Target, a DUF6626 family protein from Rhizobium sp. SG_E_25_P2 (possibly one domain of it): MNVSEIYQAMRSLGLASSQVQFSTVWLGRSPRYYSQLVATGRQPSVGALLGLANRLGRIAPSLRPNSGHAMLDLKLALDRHCERRELLAVRRHSSHALAPVAGSEGR

Starting nanobody (VHH): QVKLQESGGGLVQPGESLTLSCAVSVRNLIGFSSGWYRQAPGKQREMVASIKLLGTTNYLDSVKGRFTVSRDNTKNTVKLQMNSLKPEDTAIYYCNADQYSIYGDYDYWGQGTQVTVSS

Here is the predicted structure of the unmutated complex.
């Protein structure tokens, strides 16, 4: 899953009108966030993608049933992708941070 | 106008495999939810396999583990790999693509391809 595929899906749903609107309204980032990701081949942050998924979940119930379900299918794909990325990040972190530290109270 | 063209149907023996292919005349298949339905004589059309906008797949329970749906977004094709075919898989198989947006619902269907598994 790459950011251009996400953008094209948002266009097909009629929810993204431009790259700038997608970056700001849906991803909650600067106006050139999308174009910079495409130019550098980088993925959106997990925070940006979860924000998008949450916005889809909030709007979907107010739409026609078929378009609402399509939005929830997109949300599901985003949530699963973010979960996979966090699992990979936890595995990398766990290999460097092993046992609980008794002196780390309040964390 | 969106056109769907199926291919790959035919007559096979139980246990054999077939690959169905569907060419979709769109600029970008990513914008569509797509998949395969089938209809046996005297029965209602049923969903066999689907691929959602970002690639989530769903299968009819009786085909899970035997059938695999896939999509090629550069060639705008949807494929159904059918393994371990059984006589009860005999049906006309239809390719489908839908675009469900805030502006409207659009459903497109192919003409169908016959799959016959000898008893």
């Amino acid at each position: 899953m790459n950011v251009s595929e996400i953008y094209q899906a948002m266009r097909s749903l009629g929810l993204a009108s431009s790259q700038v609107q997608f970056s700001t309204v849906w991803l909650g980032r600067s106006p050139r966030y999308y174009s910079q990701l495409v130019a550098t081949g980088r993925q959106p942050s997990v925070g940006a993608l979860l924000g998008l998924a949450n916005r889809l979940g909030r709007i979907a119930p107010s739409l026609r049933p078929n378009s609402g379900h399509a939005m929830l299918d997109l949300k599901l794909a985003l949530d699963r992708h973010c979960e996979r990325r966090e699992l990979l990040a936890v595995r990398r972190h766990s290999s460097h941070a092993l046992a609980p530290v008794a002196g780390s109270e309040g964390r | 106008q969106v056109k769907l063209q199926e291919s790959g149907g035919g007559l096979v023996q139980p246990g054999e495999s077939l690959t169905l292919s569907c060419a979709v005349s769109v600029r970008n298949l990513i914008g569509f939810s797509s998949g395969w339905y089938r209809q046996a004589p005297g029965k209602q059309r049923e969903m066999v396999a689907s691929i959602k906008l970002l690639g989530t797949t769903n299968y009819l329970d009786s085909v899970k583990g035997r059938f695999t749906v896939s999509r090629d977004n550069t060639k705008n094709t949807v494929k159904l790999q059918m393994n371990s075919l059984k006589p009860e898989d005999t049906a006309i198989y239809y390719c489908n693509a839908d675009q469900y947006s805030i502006y409207g619902d659009y459903d497109y269907w192919g003409q169908g391809t016959q799959v016959t598994v000898s008893s």

The site on the target was mostly helical. One face carried Glu5, Gln8, Ala9, Ser12 and Leu13, and another carried Asn66, Ser67, Ala70, Asp73, Leu74 and Ala77. Loop residues, including Met1, Gly14, Leu63 and Arg64, bordered them. The nanobody's CDR1 lay against Glu5, Gln8 and Ser12, its CDR2 reached between the helices toward Asp73 and Leu74, and its CDR3 ran past Leu13 and Gly14 to Arg64 and Asn66.

All structures and binding effects here were computed, and none was measured. Each step mutated the template, meaning the best nanobody so far, and was compared with it. Residues are numbered sequentially along each chain, without an antibody numbering scheme.

## Step 1: Q99L

Gln99 in CDR3 formed a hydrogen bond with the target's Ser12. Q99L replaced its amide with a hydrocarbon side chain of similar size. The variant underperformed badly in silico and was dropped. No reliable binding pose emerged. Leucine cannot hydrogen bond through its side chain, which may have mattered in this particular sequence context.

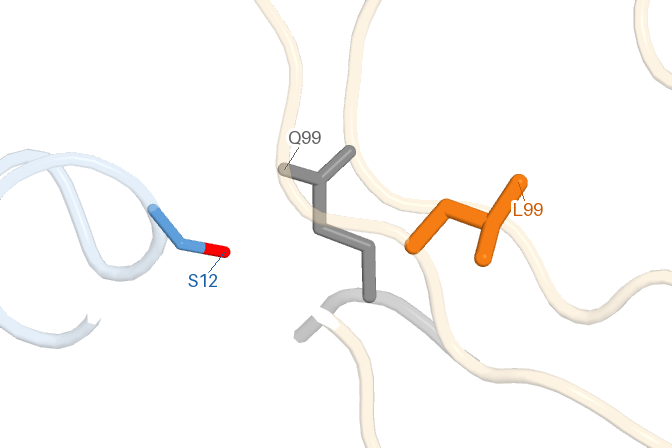
Q99L near the target's Ser12, with the variant laid onto the template's pose, the old side chain in gray, the new one in orange and target residues in blue. Dashes in these pictures mark polar contacts in a single prediction; the text goes by what most predictions agree on, which may be fewer bonds.

## Step 2: L54S

L54S put a small polar residue in place of CDR2's Leu54, which rested against the target's Met1, Glu5, Leu74 and Ala77. The modelled interaction was about as strong as before, so the template kept leucine.

Ser54 turned to the target's Asp73, hydrogen bonding through both hydroxyl and backbone. The nanobody's Ile30 also reached Met1, Leu53 reached Leu74, and Gln99 bonded to the Ser12 backbone. These gains probably offset the lost hydrophobic packing.

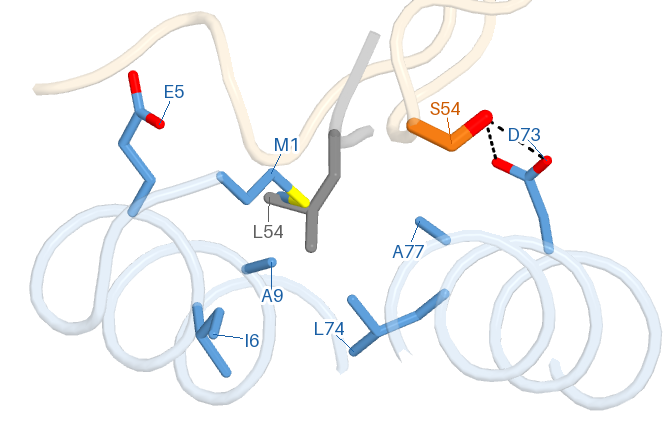
L54S with the target's Met1, Glu5, Asp73, Leu74 and Ala77.

## Step 3: K52A

Lys52 in CDR2 lay against the target's Asp73 and formed a salt bridge with it. K52A cut the side chain back to a methyl group. The modelled interaction became much weaker, and the lysine stayed. The variant could not be placed on the target with confidence. Alanine has neither the reach nor the charge to pair with Asp73, so that pairing likely helped to position CDR2.

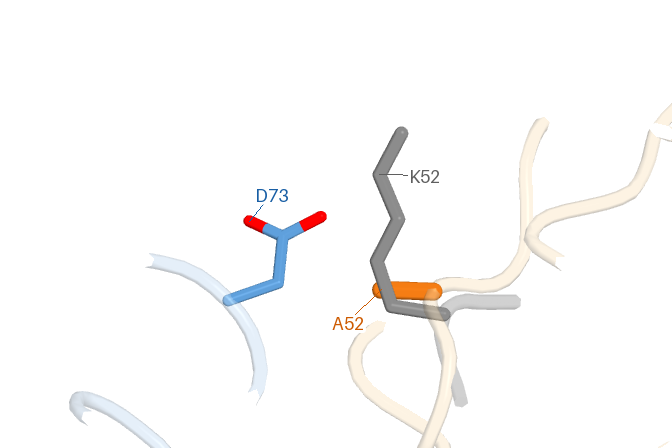
K52A and the target's Asp73.

## Step 4: I30G, Y100N and S101T

I30G removed a CDR1 side chain that touched the target's Glu5 and Gln8. In CDR3, Y100N replaced the ring lying on Asn66, and S101T added a methyl group to a serine that contacted Leu13 and bonded to Arg64 through its backbone.

Together they underperformed by a wide margin in silico and were discarded. The pose was too uncertain to interpret. Shrinking side chains in two loops at once could have cost too much packing, but no single mutation could be blamed.

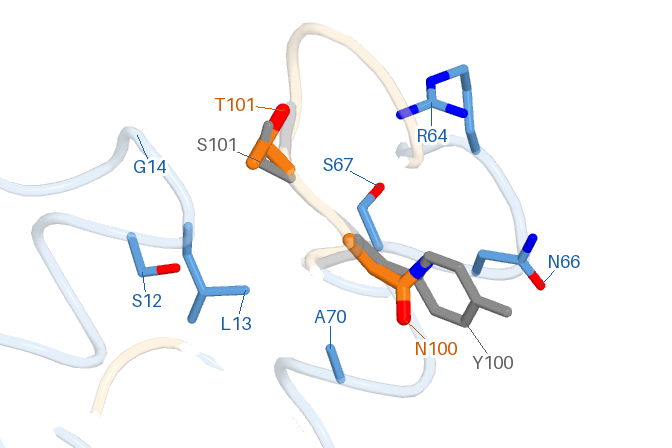
S101T and Y100N with the target's Leu13, Arg64, Asn66 and Ser67.

## Step 5: G104A

Gly104 in CDR3 made a backbone hydrogen bond to the target's Arg64, and G104A gave it a methyl side chain. This variant outperformed the template in silico and took its place.

Ala104 kept the bond to Arg64, while the backbones of the nanobody's Ser101 and Ile102 gained hydrogen bonds to the target's Ser67. Alanine allows fewer backbone conformations than glycine, so it may have steadied the loop in a shape that suited the site.

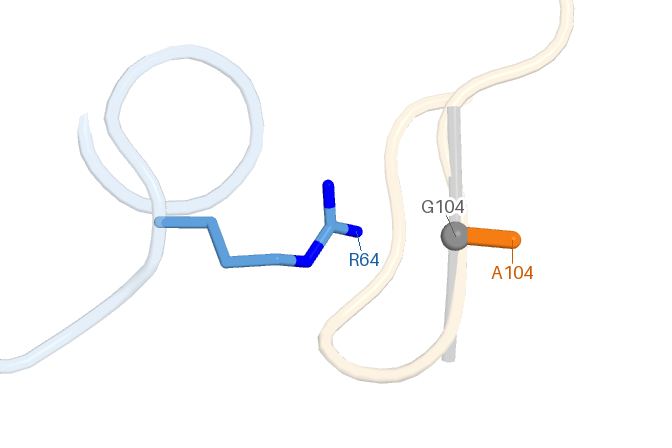
G104A beside the target's Arg64.

## Step 6: I30V, S33T and A104G

I30V shortened the CDR1 residue that touched the target's Glu5, and S33T altered one with no consistent target contact. A104G restored glycine at the position bonded to Arg64. The modelled interaction got weaker, and none of the mutations was kept.

Val30 still touched Glu5, Thr33 stayed out of steady contact, and Gly104 still bonded to Arg64. The nanobody's framework residue Asn73 gained a hydrogen bond to Glu5, but CDR3 lost its bonds to Ser67. That fitted a reversal of step 5, although the CDR1 mutations may have contributed.

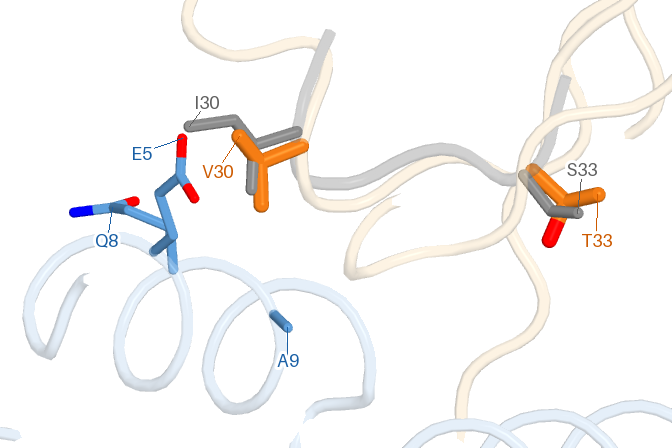
I30V and S33T with the target's Glu5, Gln8 and Ala9.

## Step 7: S101H

S101H introduced an imidazole ring in the middle of CDR3. The serine there had rested on the target's Leu13, with backbone hydrogen bonds to Arg64 and Ser67. In silico the variant underperformed, leaving the template unchanged.

His101 touched Leu13 and Gly14 and kept the Arg64 bond, but neither it nor Ile102 bonded to Ser67. New contacts from the nanobody's Gln99 to Ser12, Tyr100 to Ala70 and Ile102 to Arg64 did not make up the difference. The ring was probably bulky enough to shift the loop.

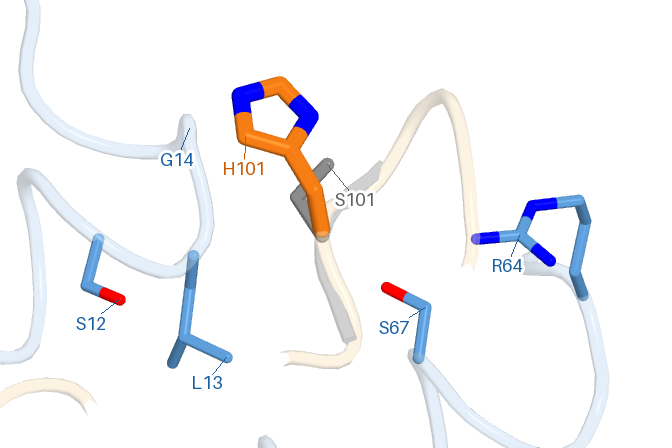
S101H among the target's Leu13, Gly14, Arg64 and Ser67.

## Step 8: I30P, N58D and A104G

I30P placed proline at the CDR1 contact with the target's Glu5. N58D added a negative charge at a CDR2 position with no steady target contact, and A104G removed the methyl from the residue bonded to Arg64. The combination greatly weakened the modelled interaction and was set aside.

Pro30 still met Glu5 and Asp58 found no partner, but Gly104 only grazed Arg64 and Ser101 lost its bond to Ser67. The nanobody gained contacts from Leu53 to Ala70, Asn73 to Glu5 and Gln99 to the Ser12 backbone. A looser CDR3 and a constrained CDR1 were both plausible causes, and this step could not separate them.

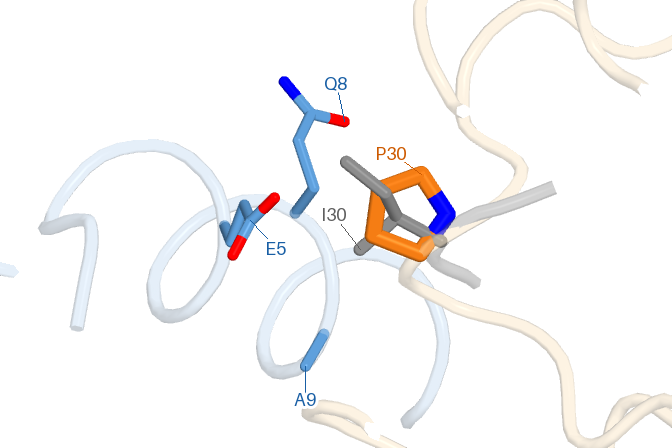
I30P with the target's Glu5, Gln8 and Ala9.

## Step 9: N28D, Q99N and Y100N

Asn28 in CDR1 only brushed the target's Gln8, whereas Gln99 hydrogen bonded to Ser12 and Tyr100 lay on Asn66. N28D made the first acidic, and Q99N and Y100N shortened the other two. The variant fell far short of the template in silico and was not carried forward.

No dependable pose was found. Y100N had also been present in step 4, which cast suspicion on losing the ring without isolating that effect.

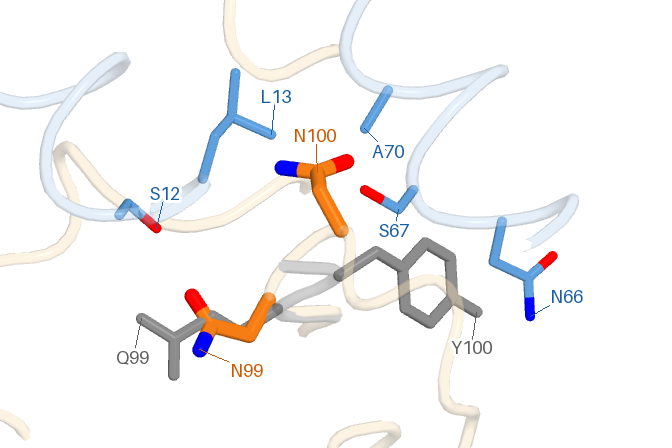
Y100N and Q99N near the target's Ser12, Asn66 and Ala70, with the variant laid onto the template's pose.

## Step 10: L54Y

In the template, Leu54 sat among the target's Met1, Glu5, Ile6, Leu74 and Ala77. L54Y put a larger, aromatic side chain there. The modelled interaction weakened sharply, so leucine was retained.

Tyr54 kept most of those neighbors, reached Ala9 and hydrogen bonded to the backbone of Glu5 and Ile6. However, the nanobody's Leu53 came off Leu13, and CDR3 lost its bonds to Ser67. Since the smaller serine had been tolerated, the ring likely took up too much room and displaced the other contacts.

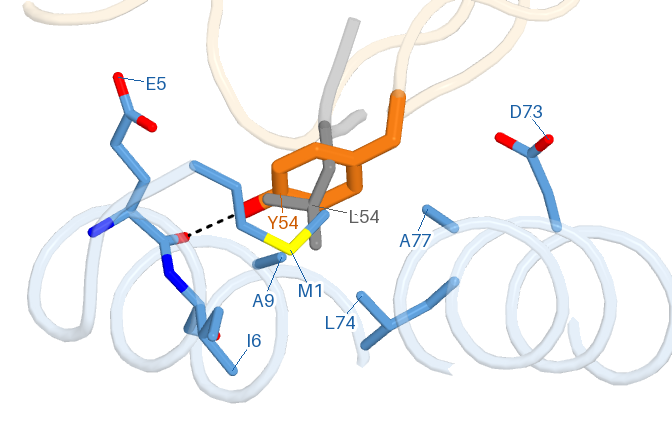
L54Y with the target's Met1, Glu5, Ile6, Ala9, Leu74 and Ala77.

## Step 11: Y100P

Y100P exchanged the CDR3 tyrosine on the target's Asn66 for proline. The result heavily underperformed in silico and was dropped.

Pro100 touched Leu13 and Ala70 as well as Asn66. Further along the loop, though, Ser101 and Ile102 lost their bonds to Ser67, and Ala104 lost its bond to Arg64. Losing the aromatic ring, restricting the backbone, or both may have changed how CDR3 lay on the target.

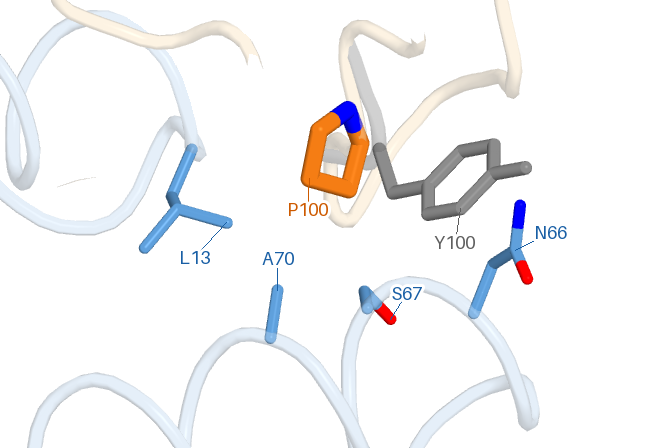
Y100P with the target's Leu13, Asn66, Ser67 and Ala70.

## Step 12: T56I

Thr56 in CDR2 made only glancing contact with the target's Ala77 and Arg80. T56I made it larger and hydrophobic. The variant ran level with the template in silico, and threonine stayed.

Ile56 packed against Leu76, Ala77 and Arg80, while CDR3 lost its bonds to Ser67. The gain and the loss may have cancelled, which suggested that the Ser67 bonds alone did not decide an outcome.

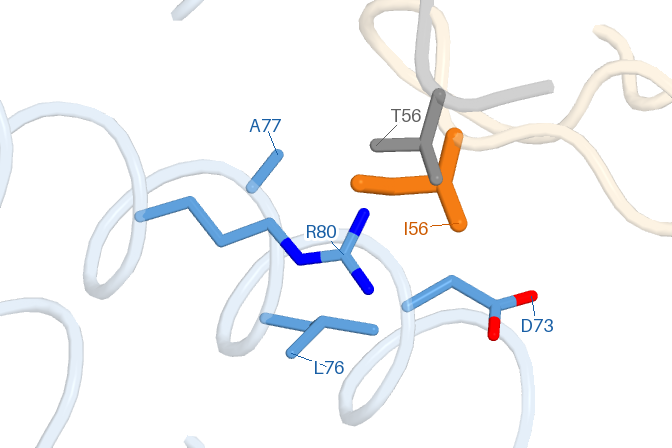
T56I next to the target's Leu76, Ala77 and Arg80.

## Step 13: I30Y, Q99L and S101T

I30Y placed an aromatic ring at the CDR1 contact with the target's Glu5. Q99L removed the amide bonded to Ser12, and S101T enlarged the residue that touched Leu13 and bonded to Arg64 and Ser67. The modelled interaction got stronger, and all three mutations entered the template.

Tyr30 lay across Glu5 and Gln8, and its backbone bonded to Ser12 as Gly31's had before. Leu99 packed against Ser12, and Thr101 kept the serine's contacts. The nanobody's Leu53 moved from Leu13 to Ala70, Ile102 gained a backbone bond to Arg64, and Lys52 no longer packed against Asp73.

Q99L alone had been very costly in step 1, so its effect evidently depended on the surrounding sequence, which now also included Ala104. Rearranged packing around Ser12 may have accommodated it, but the gain could not be assigned to one mutation.

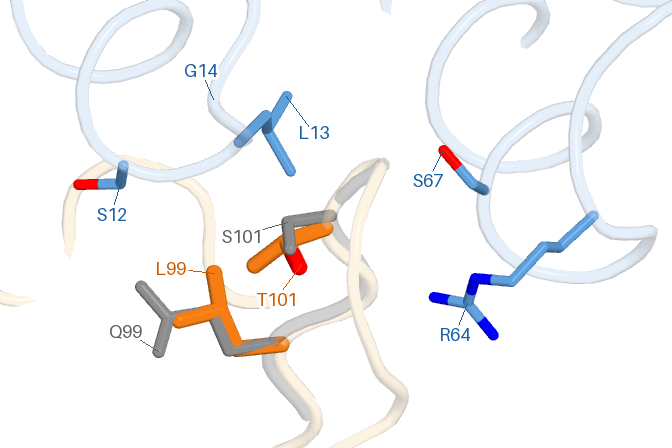
S101T and Q99L with the target's Ser12, Leu13, Arg64 and Ser67.

## Step 14: L53I

Leu53 in CDR2 now touched the target's Ala70 and Leu74. L53I kept its size and hydrophobicity but moved the branch point closer to the backbone. Isoleucine outperformed leucine in silico and was carried forward.

Ile53 contacted Leu13 and Ala70, giving up Leu74, and the nanobody's Ile102 lost its bond to Arg64. The new shape probably fitted better between the helices, where it could touch a nonpolar residue on each.

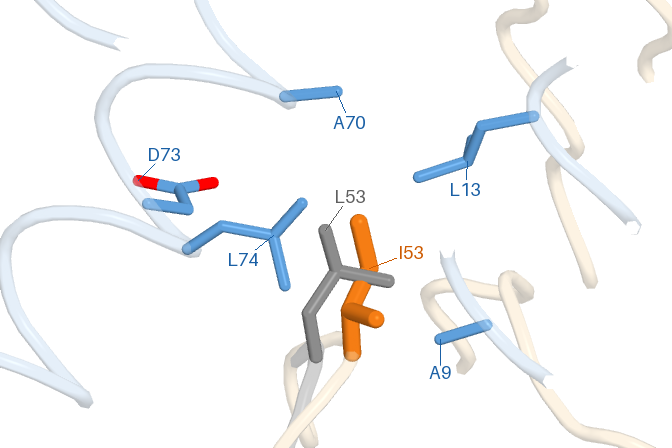
L53I with the target's Leu13, Ala70 and Leu74.

## Step 15: Y100S

Tyr100 still rested on the target's Asn66, and Y100S reduced it to a small hydroxyl-bearing side chain. A much weaker modelled interaction followed, and the template kept tyrosine.

Ser100 also touched Asn66, so the contacts did not explain the drop. The ring may have covered more surface or supported the shape of CDR3.

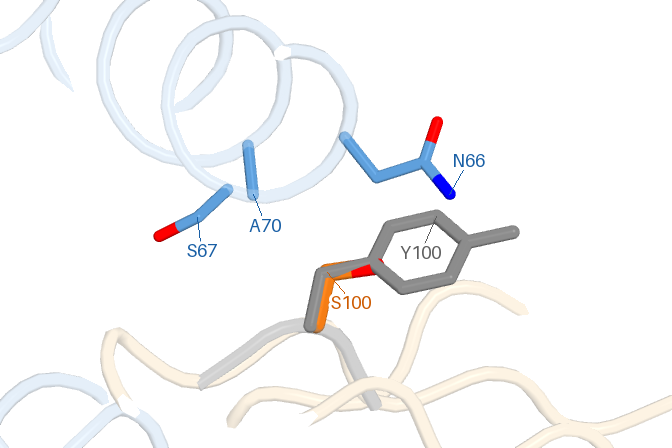
Y100S with the target's Asn66, Ser67 and Ala70.

## Step 16: Y100P

Y100P again replaced the tyrosine on the target's Asn66, this time in the updated template. It underperformed in silico, though less severely than in step 11, and was not adopted.

Pro100 touched Leu13 and Asn66. The nanobody's Ile102 regained a bond to Arg64 but left Leu63, and Thr101 lost its bond to Ser67. Since serine had also been costly, the missing ring was a likelier common cause than proline's rigidity alone.

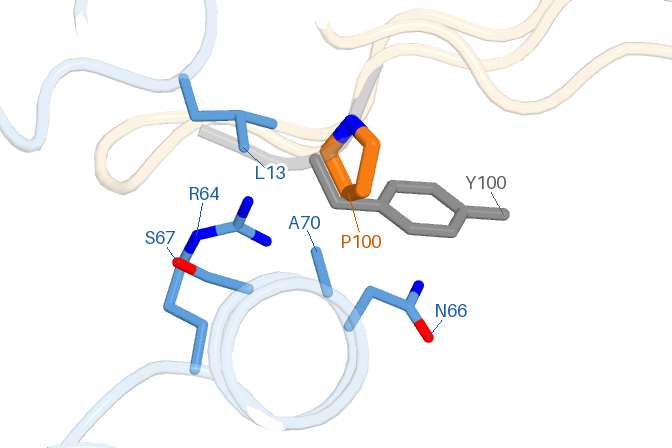
Y100P with the target's Leu13, Arg64, Asn66 and Ser67.

## Step 17: Y30F

Y30F removed the hydroxyl from Tyr30, which packed against the target's Glu5 and Gln8 and bonded to Ser12 through its backbone. The modelled interaction was essentially unchanged, and tyrosine remained. Phe30 made the same contacts, implying that the hydroxyl added little to what the ring and backbone provided.

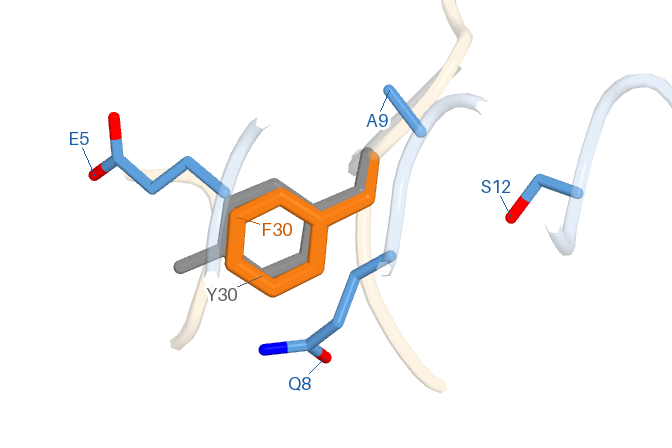
Y30F with the target's Glu5, Gln8 and Ser12.

## Step 18: G31I, Y103Q and A104W

G31I added a branched side chain where CDR1 skimmed the target's Ala9, Ser12 and Leu13. Y103Q replaced a CDR3 ring in light contact with Gly14 and Arg64, and A104W put a large indole on the residue bonded to Arg64. The set underperformed severely in silico and was discarded.

The variant had no trustworthy pose. Crowding at position 31 or 104 was a reasonable guess, but the mutations were not tried separately.

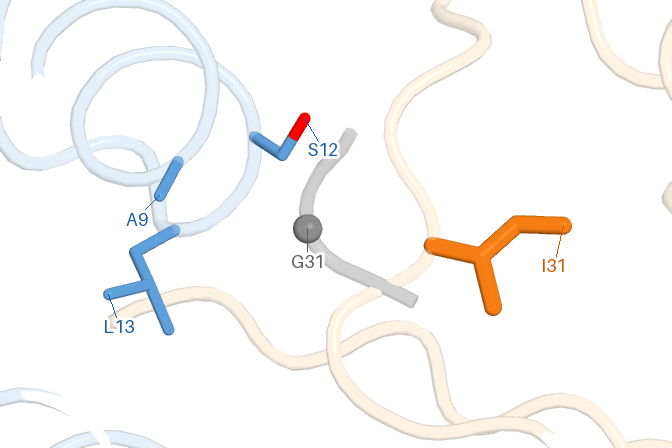
G31I near the target's Ala9, Ser12 and Leu13.

## The resulting nanobody

The best design overall came from step 14 and carried I30Y, L53I, Q99L, S101T and G104A. It far outperformed the starting nanobody in silico, and its interface was predicted with confidence.

Final sequence: QVKLQESGGGLVQPGESLTLSCAVSVRNLYGFSSGWYRQAPGKQREMVASIKILGTTNYLDSVKGRFTVSRDNTKNTVKLQMNSLKPEDTAIYYCNADLYTIYADYDYWGQGTQVTVSS

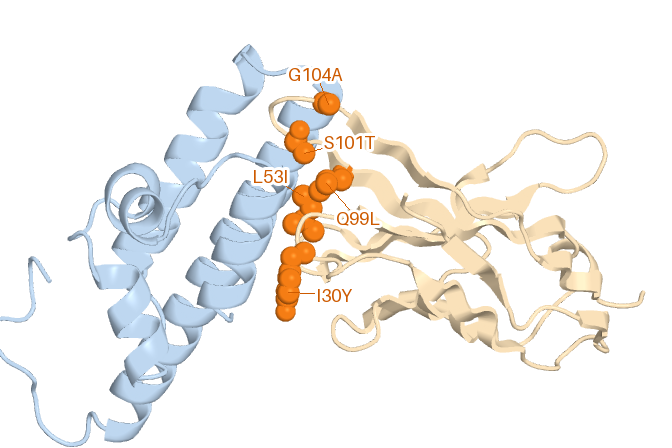
The whole final complex, with the target in pale blue, the nanobody in pale orange and the side chains that differ from the start as orange spheres.

## What the predictions favored

The predictions favored a CDR3 that held its backbone against the target. Thr101 bonded to the target's Arg64 and Ser67, Ala104 to Arg64, and Ile102 to the Leu13 backbone while packing against Gly14, Leu15 and Leu63. This went with a small side chain at 101, alanine over glycine at 104, and tyrosine at 100 over Asn66. The nanobody's Asp105, never varied, supplied a salt bridge to Arg64 and a hydrogen bond to Asn66.

On the helices, the models favored isoleucine at nanobody position 53, between the target's Leu13 and Ala70. Leucine at 54 suited Met1, Leu74 and Ala77, although serine did about as well by turning to Asp73. At 30, tyrosine and phenylalanine served equally against Glu5 and Gln8. Leucine at 99, against Ser12, was favored only alongside other mutations. Lysine at 52 appeared worth keeping, although it was not among the final design's steady contacts.

The single mutations to avoid were alanine at 52, tyrosine at 54, serine or proline at 100 and histidine at 101. Bulky residues at 31 and 104 were suspect, on evidence from a combination only. In these predictions, extra contacts at the mutated position often brought no gain when CDR3 lost its own hold on the target.